# Tuning a nanobody against a DUF1801 protein

The target is a DUF1801 domain-containing protein from Burkholderiales, possibly just one domain of it.

Target sequence: MPATYAAIKRAVIDVVDDFASKDDVVDNYKPSGGKLYDAKTKLITLYINDPVLAMMPIRFNKALRKVAGSGWKNVGSLDLMKKKTIGDLIKLACSAAKVTVSAGEPT

Starting nanobody: QVQLQESGGGLVQPGGSLRLSCAASGTDIRRRVMGWYRQAPGKERELVASITKSGLIYYAESVEGRFTISRDNVKNTLYLQMNSLKPEDTAMYYCRDFNRGSWGQGTQVTVSS

Structure prediction before any mutation:
């Protein structure tokens, strides 16, 4: 069953929330009012720095493989460490899952 | 300011056990990615174990099944239970707050007959 942008986005946001030193990233990542976080949020403002990104592949790959299935291509720490925003991580995950991102799907 | 103080190291025979502690201040360890590194003489620091906010745990292959990372919210303390110790576990052990980039001073573990 092919993965969707929405499932990938949610899995990425769950991983970001687990690694951030800010609480409630999941609950505050929304397109509607009261938003603190969106695709343009910089990872460094969540205290997700290079050492944290270097640790992320195990959790990232495990979470994304669960929603993307057998077509998932594992990403490495070097790929993750090049990313600056939540959207960058979503875009990376979509690419690794071979999911095309539509114009109305923020990354 | 984040401060991390390791303790519990020492000299132990092969097959023995030690529990390392990392007392933290200036940070709430439940809201951080925390971990243990070790550095043997002449080697680079290597990640031994880590724990995320949700409790997801990583172990290096060389220690899996023998070491257990945990934390105590009340004491704001990170632990590393080390069982079935081997001479190759001899190293300086460091606690790290990954989000803040902070390190402790280290505690020496020596496994020798």
């Amino acid at each position: 069953m092919p993965a969707t942008y929405a499932a990938i986005k949610r899995a990425v946001i769950d991983v970001v929330d687990d690694f951030a030193s800010k609480d409630d990233v999941v609950d505050n990542y929304k397109p509607s009012g009261g938003k603190l976080y969106d695709a343009k949020t910089k990872l460094i403002t969540l205290y997700i720095n290079d050492p944290v990104l270097a640790m992320m592949p195990i959790r990232f790959n495990k979470a994304l493989r669960k929603v993307a299935g057998s077509g998932w291509k594992n990403v490495g720490s070097l790929d993750l460490m090049k990313k600056k925003t939540i959207g960058d991580l979503i875009k990376l995950a979509c690419s690794a899952a071979k999911v095309t991102v539509s114009a109305g799907e923020p990354t | 300011q984040v401060q991390l103080q390791e303790s519990g190291g020492g000299l132990v025979q092969p097959g023995g056990s030690l529990r390392l502690s990392c007392a933290a201040s200036g940070t709430d360890i439940r809201r951080r990615v925390m971990g243990w590194y070790r550095q043997a003489p002449g080697k680079e620091r290597e990640l031994v174990a880590s724990i995320t906010k949700s409790g997801l745990i990583y172990y290096a292959e060389s220690v899996e099944g023998r070491f257990t990372i945990s934390r105590d919210n009340v004491k704001n303390t990170l632990y590393l239970q080390m069982n079935s110790l081997k001479p190759e576990d001899t190293a300086m052990y460091y606690c790290r707050d990954f989000n803040r980039g902070s390190w402790g001073q280290g505690t020496q573990v020596t496994v020798s007959s």

Residues are numbered sequentially along each chain, rather than by an antibody scheme. All structures and outcomes here are computed, not measured.

The nanobody starts with all three binding loops on the target. CDR1 reaches the target's Phe19, Ser21, Asp23 and Met55. CDR2 hydrogen-bonds around the target's Asp18 and leans on its helical Ile58 and Arg59, while CDR3 meets the target's Tyr47, Asn49 and Pro51.

Each step mutates the best design so far and is compared with it. Only mutations from a step predicted to be beneficial carry forward.

## Step 1: Positions 31 and 98

We begin with glutamate in place of Arg31, which forms a salt bridge with the target's Asp23, and tryptophan in place of Phe98, which rests on the target's Pro51 and Met55. The pair is predicted to be strongly deleterious, with no reliable binding pose. Glutamate may repel Asp23, or tryptophan may be too bulky.

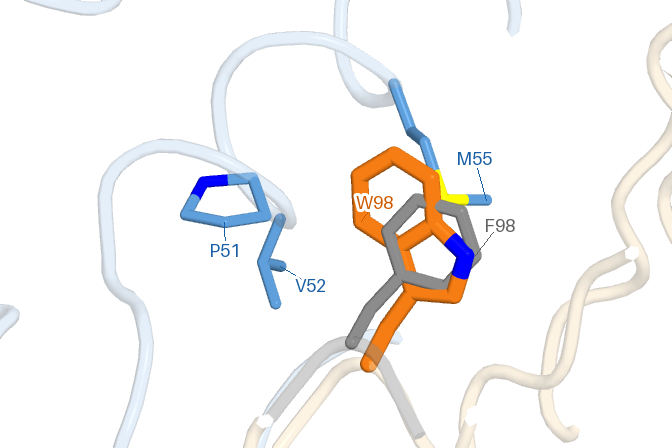
Tryptophan (orange) in place of Phe98 (gray), beside the target's Pro51, Val52 and Met55 (blue). Throughout, dashed lines are the polar contacts of just the one model drawn; some don't hold up in repeat predictions, and the text doesn't count them.

## Step 2: Positions 58 and 100

Leucine goes in place of Tyr58, which touches the target's Ile58, and lysine in place of Arg100, which lies against and hydrogen-bonds to the target's Tyr47. The predicted effect is neutral. Both new side chains keep the packing, and the lost hydrogen bond seems to matter little.

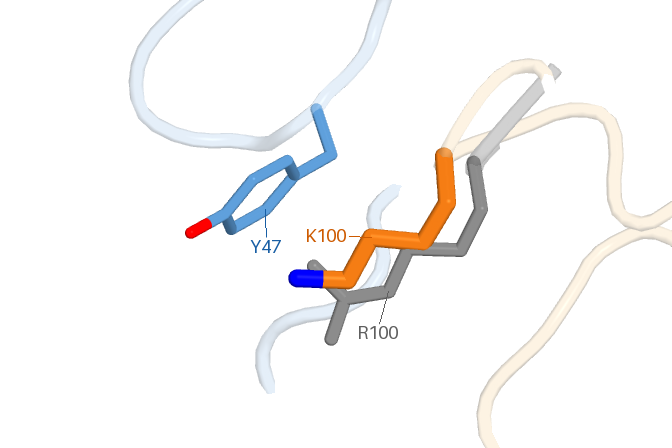
Lysine in place of Arg100, by the target's Tyr47.

## Step 3: Positions 52, 53 and 100

This step puts asparagine in place of Thr52, tyrosine in place of Lys53 and isoleucine in place of Arg100. Thr52 hydrogen-bonds to the target's Asp18, Lys53 to the target backbone at Asp17, Ala20 and Lys22, and Arg100 to the target's Tyr47.

The trio is predicted to be strongly deleterious, and the nanobody has no convincing placement. Disturbing the fit at Asp18 is one possible cause, but the mutations cannot be separated.

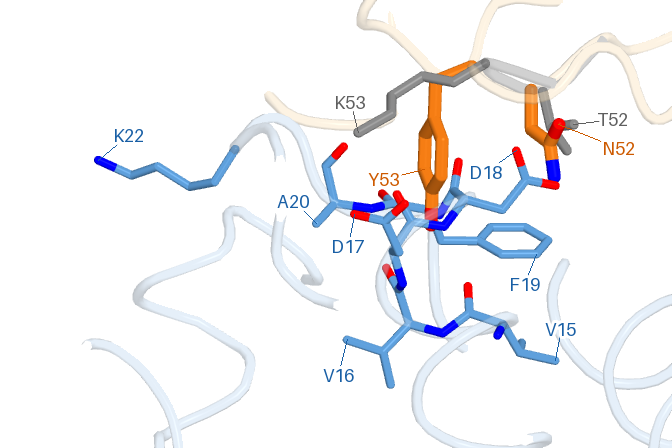
Asparagine in place of Thr52 and tyrosine in place of Lys53, laid onto the earlier pose near the target's Asp18 and Phe19.

## Step 4: Positions 53, 98 and 100

Next come histidine in place of Lys53, asparagine in place of Phe98 and valine in place of Arg100. The old residues contact the target's backbone around Ala20, its Pro51 and Met55, and its Tyr47, respectively. Again the prediction is strongly deleterious, without a dependable pose. A polar side chain on the nonpolar Pro51 patch may contribute.

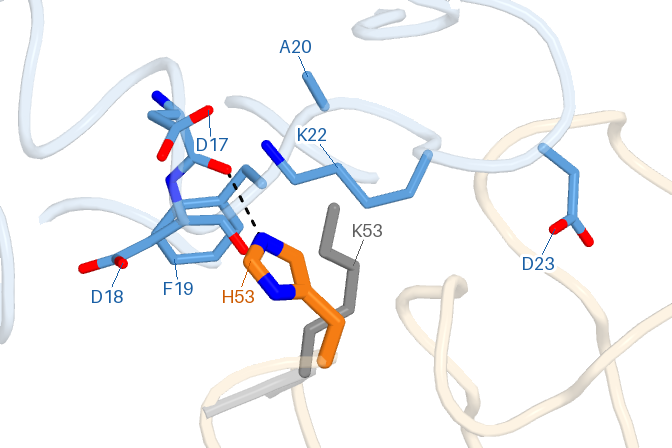
Histidine in place of Lys53, near the target's Asp18, Ala20 and Lys22.

## Step 5: Position 100

Serine in place of Arg100, the partner of the target's Tyr47, is predicted to be neutral. The short serine makes no lasting contact with the target, which suggests that this side chain carries little of the interface.

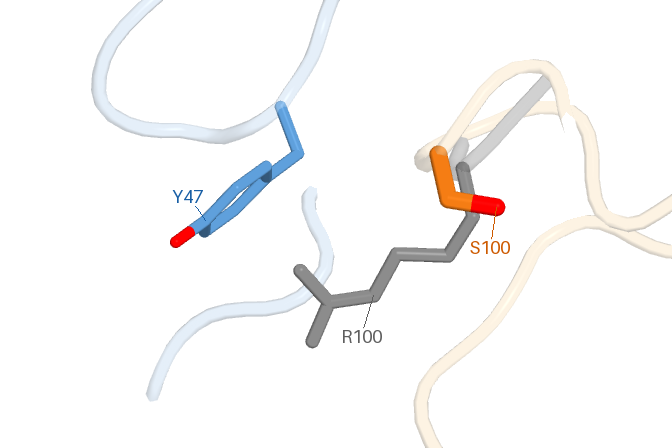
Serine in place of Arg100, with the target's Tyr47.

## Step 6: Positions 98 and 100

Here asparagine goes in place of Phe98, on the target's Pro51 and Met55, and lysine in place of Arg100, on its Tyr47. Together they are predicted to be deleterious, and the pose becomes uncertain. Lysine was tolerated in step 2, so suspicion falls on asparagine, a poor substitute for a hydrophobic ring.

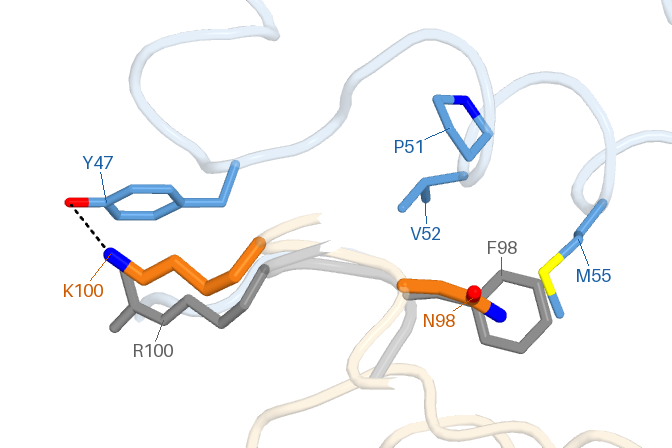
Asparagine in place of Phe98 and lysine in place of Arg100, near the target's Tyr47, Pro51 and Met55.

## Step 7: Position 50

Ser50 only grazes the target's Met55. Glycine in its place is predicted to be neutral. The contact stays marginal, so the serine hydroxyl probably adds little.

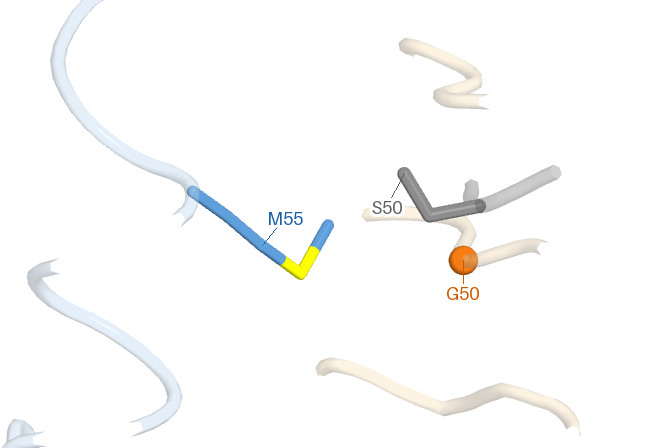
Glycine in place of Ser50, near the target's Met55.

## Step 8: Positions 31, 98 and 99

We try lysine in place of Arg31, lysine in place of Phe98 and histidine in place of Asn99. Arg31 pairs with the target's Asp23, Phe98 covers its Pro51 and Met55, and Asn99 hydrogen-bonds to its backbone at Phe19 and Tyr47.

The combination is predicted to be strongly deleterious, leaving no trustworthy pose. A charge on the hydrophobic patch or a disrupted pair of backbone bonds could each explain it.

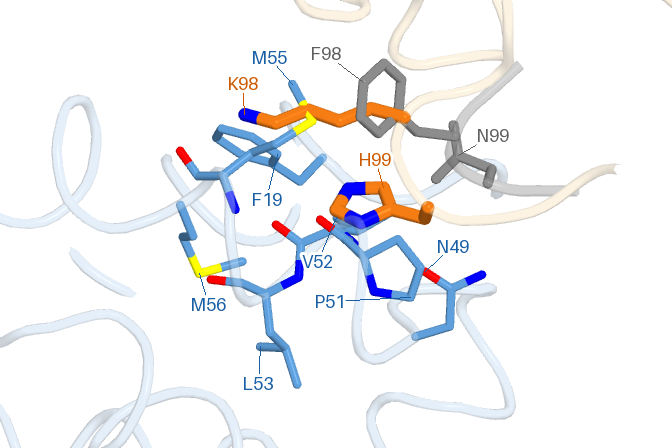
Lysine in place of Phe98 and histidine in place of Asn99, laid onto the earlier pose by the target's Phe19, Asn49, Pro51 and Met55.

## Step 9: Positions 50, 53 and 56

CDR2 takes glycine in place of Ser50, tyrosine in place of Lys53 and phenylalanine in place of Leu56. On the target, Ser50 brushes Met55, Lys53 bonds to the backbone around Ala20, and Leu56 touches Arg59. The set is predicted to be beneficial and becomes the best design so far.

Tyr53 lies against the target's Lys22 and makes a backbone hydrogen bond with its Asp18. Phe56 spans the target's Ile58 and Arg59, and this broader packing may help. CDR1 adjusts too: Thr27 bonds to the target's Asp23, and Arg31 gains a backbone bond with its Lys22.

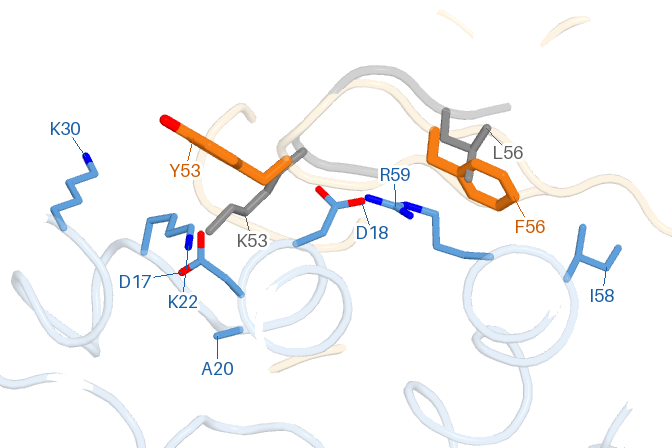
Tyrosine in place of Lys53 and phenylalanine in place of Leu56, with the target's Asp18, Lys22, Ile58 and Arg59.

## Step 10: Positions 52 and 99

Tyrosine goes in place of both Thr52, which bonds to the target's Asp18, and Asn99, which bonds to its backbone at Phe19 and Tyr47. The result is predicted to be strongly deleterious, with no credible pose. Large rings probably cannot reproduce the close hydrogen bonds of these small residues, though either mutation could be responsible.

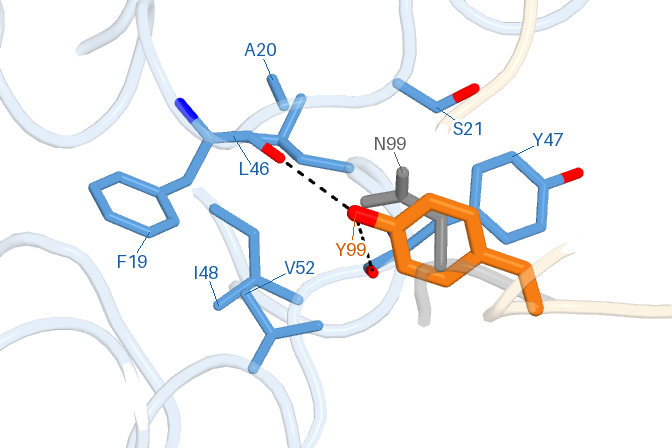
Tyrosine in place of Asn99, among the target's Phe19, Ser21 and Tyr47.

## Step 11: Position 27

Thr27 hydrogen-bonds to the target's Asp23. Aspartate in its place is predicted to be deleterious. Two negative charges now sit close together, and the nanobody's Arg31 and Arg32 lose salt bridges to the target's Asp23 and Asp24, respectively. Repulsion likely unsettles the loop.

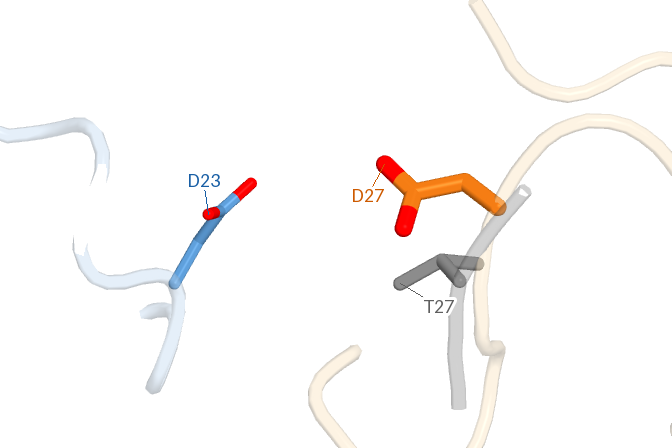
Aspartate in place of Thr27, near the target's Asp23.

## Step 12: Position 53

Lysine returns in place of Tyr53, which rests on the target's Lys22. This reversal is predicted to be neutral, so tyrosine stays. Lysine recovers its bonds to the target backbone, while the nanobody's Arg31 loses its own bond there. The two arrangements seem comparable, pointing to Phe56 as the likelier source of step 9's gain.

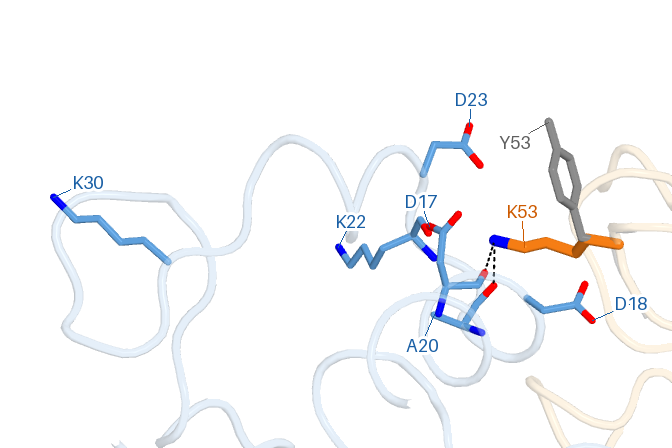
Lysine in place of Tyr53, by the target's Asp17, Asp18, Ala20 and Lys22.

## Step 13: Position 32

Arg32 now forms salt bridges with the target's Asp23 and Asp24. Histidine in its place is predicted to be beneficial and joins the best design so far.

His32 packs against and hydrogen-bonds to the target's Ser21 and Asp23. The nanobody's Arg31 gives up its salt bridge to Asp23, and Arg100 forms one. A compact polar ring may fit this loop better than a long, flexible arginine.

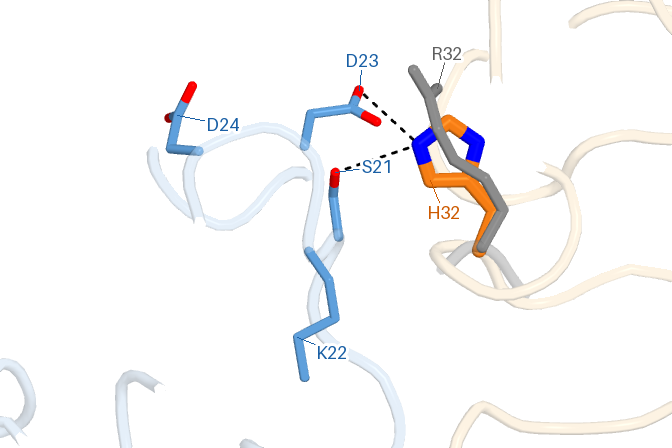
Histidine in place of Arg32, with the target's Ser21, Asp23 and Asp24.

## Step 14: Position 31

Isoleucine goes in place of Arg31, which touches the target's Lys22 and shares a backbone hydrogen bond with it. The mutation is predicted to be strongly deleterious.

Ile31 keeps both contacts and also meets the target's Asp23, while the nanobody's Arg100 leaves the target's Tyr47. A greasy side chain beside a carboxylate may be unfavorable, but the contacts do not fully explain so large a drop.

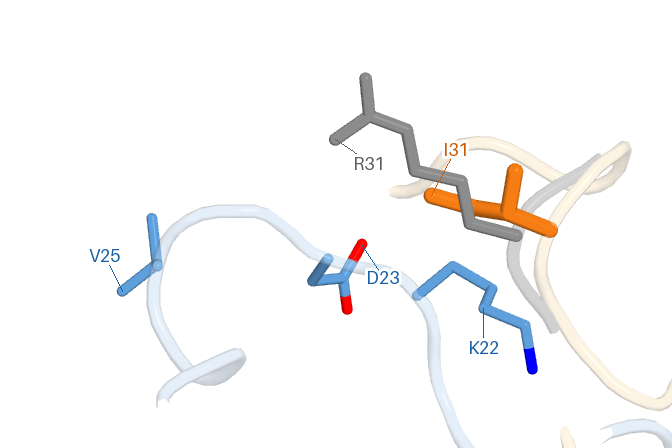
Isoleucine in place of Arg31, beside the target's Lys22 and Asp23.

## Step 15: Positions 50 and 100

Serine goes in place of Gly50, at the edge of the target's Met55, and lysine in place of Arg100, which contacts its Asp23 and Tyr47. Predicted effect: neutral. Ser50 remains peripheral, and Lys100 keeps the salt bridge and the packing, apparently enough to make the hydrogen bond to Tyr47 dispensable.

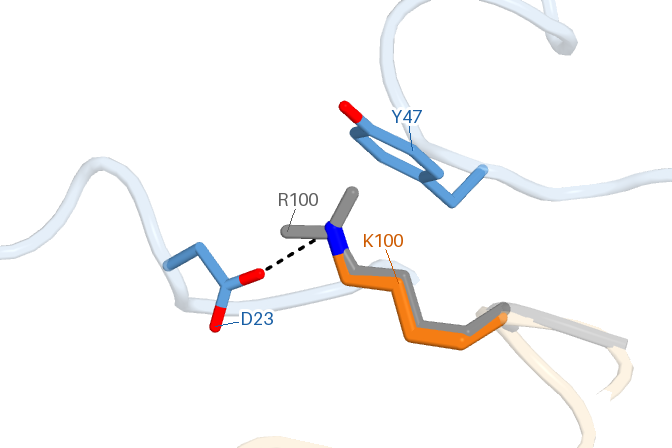
Lysine in place of Arg100, with the target's Asp23 and Tyr47.

## Step 16: Positions 28 and 98

Isoleucine goes in place of both Asp28, which has no stable target contact, and Phe98, on the target's Pro51 and Met55. The pair is predicted to be beneficial, and both mutations carry forward.

Ile98 keeps the backbone bond to the target's Asn49 and packs against its Pro51 and Val52, while the nanobody's Tyr58 picks up the target's Met55. A smaller hydrophobic residue may fit better here. Ile28 still makes no steady contact, but removing a negative charge could also help on this acidic surface.

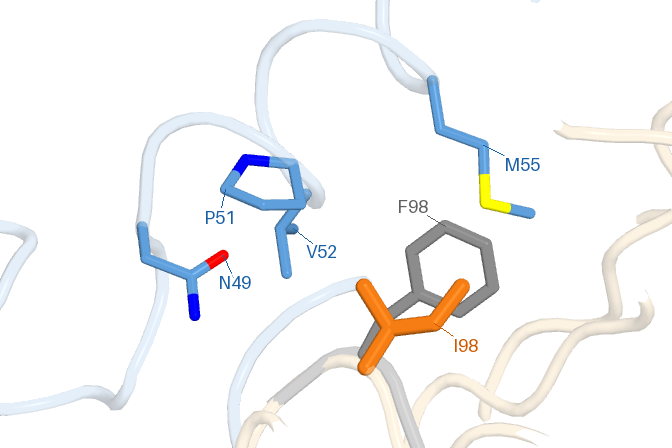
Isoleucine in place of Phe98, by the target's Asn49, Pro51, Val52 and Met55.

## Step 17: Position 31

Asparagine in place of Arg31, the neighbor of the target's Lys22, is predicted to be neutral. Asn31 preserves the packing and backbone bond, and adds a hydrogen bond to the target's Asp23. Set beside step 14, this suggests that polarity now matters more here than positive charge.

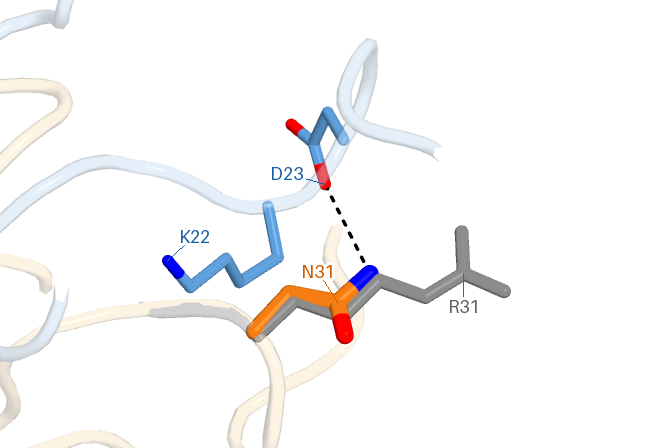
Asparagine in place of Arg31, beside the target's Lys22 and Asp23.

## Step 18: Positions 52 and 100

Isoleucine goes in place of Thr52, which bonds to the target's Asp18, and serine in place of Arg100, which contacts its Asp23 and Tyr47. These mutations are predicted to be deleterious.

Ile52 packs against the target's Asp18, Phe19 and Arg59 but loses the hydrogen bond, and Ser100 falls out of contact. Serine was harmless in step 5, which points toward the missing threonine hydroxyl. However, Arg100 has since gained a salt bridge, so both losses may count.

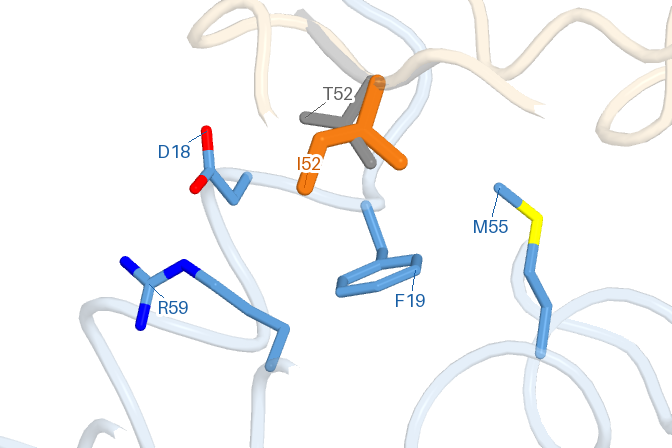
Isoleucine in place of Thr52, among the target's Asp18, Phe19 and Arg59.

## What the target wants

The best design overall comes from step 16. It carries Ile28, His32, Gly50, Tyr53, Phe56 and Ile98, and is predicted to be a large improvement on the start, with a confidently modelled interface.

Final nanobody: QVQLQESGGGLVQPGGSLRLSCAASGTIIRRHVMGWYRQAPGKERELVAGITYSGFIYYAESVEGRFTISRDNVKNTLYLQMNSLKPEDTAMYYCRDINRGSWGQGTQVTVSS

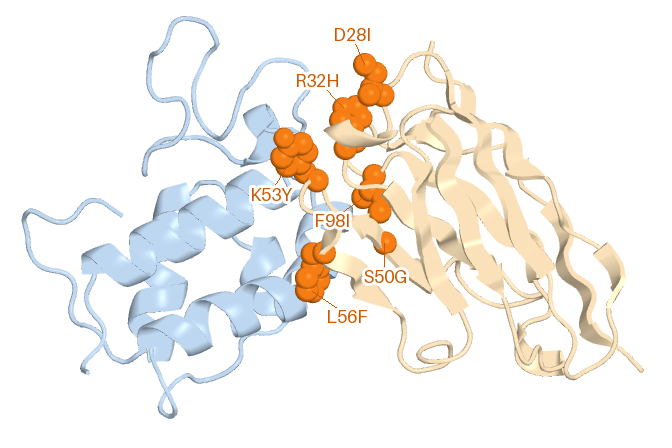
The final complex, with the target pale blue, the nanobody pale orange and the side chains that differ from the start as orange spheres.

On the target's helical patch from Pro51 to Arg59, the predictions favor hydrophobic nanobody residues: isoleucine at 98 and phenylalanine at 56, alongside Val33 and Tyr58. Around the target's Asp18 to Asp23, they favor hydrogen-bonding partners: Thr27, His32, Thr52, Asn99, the untested Ser54, and arginine or asparagine at 31. Nanobody positions 50, 53 and 100 look more forgiving, accepting glycine or serine, tyrosine or lysine, and arginine or lysine, respectively.

The predictions argue against negative charge near the target's Asp23 and against isoleucine at nanobody position 31. They also disfavor polar or oversized side chains at 98 and replacing Thr52 or Asn99, although those mutations were only tested in combination with others.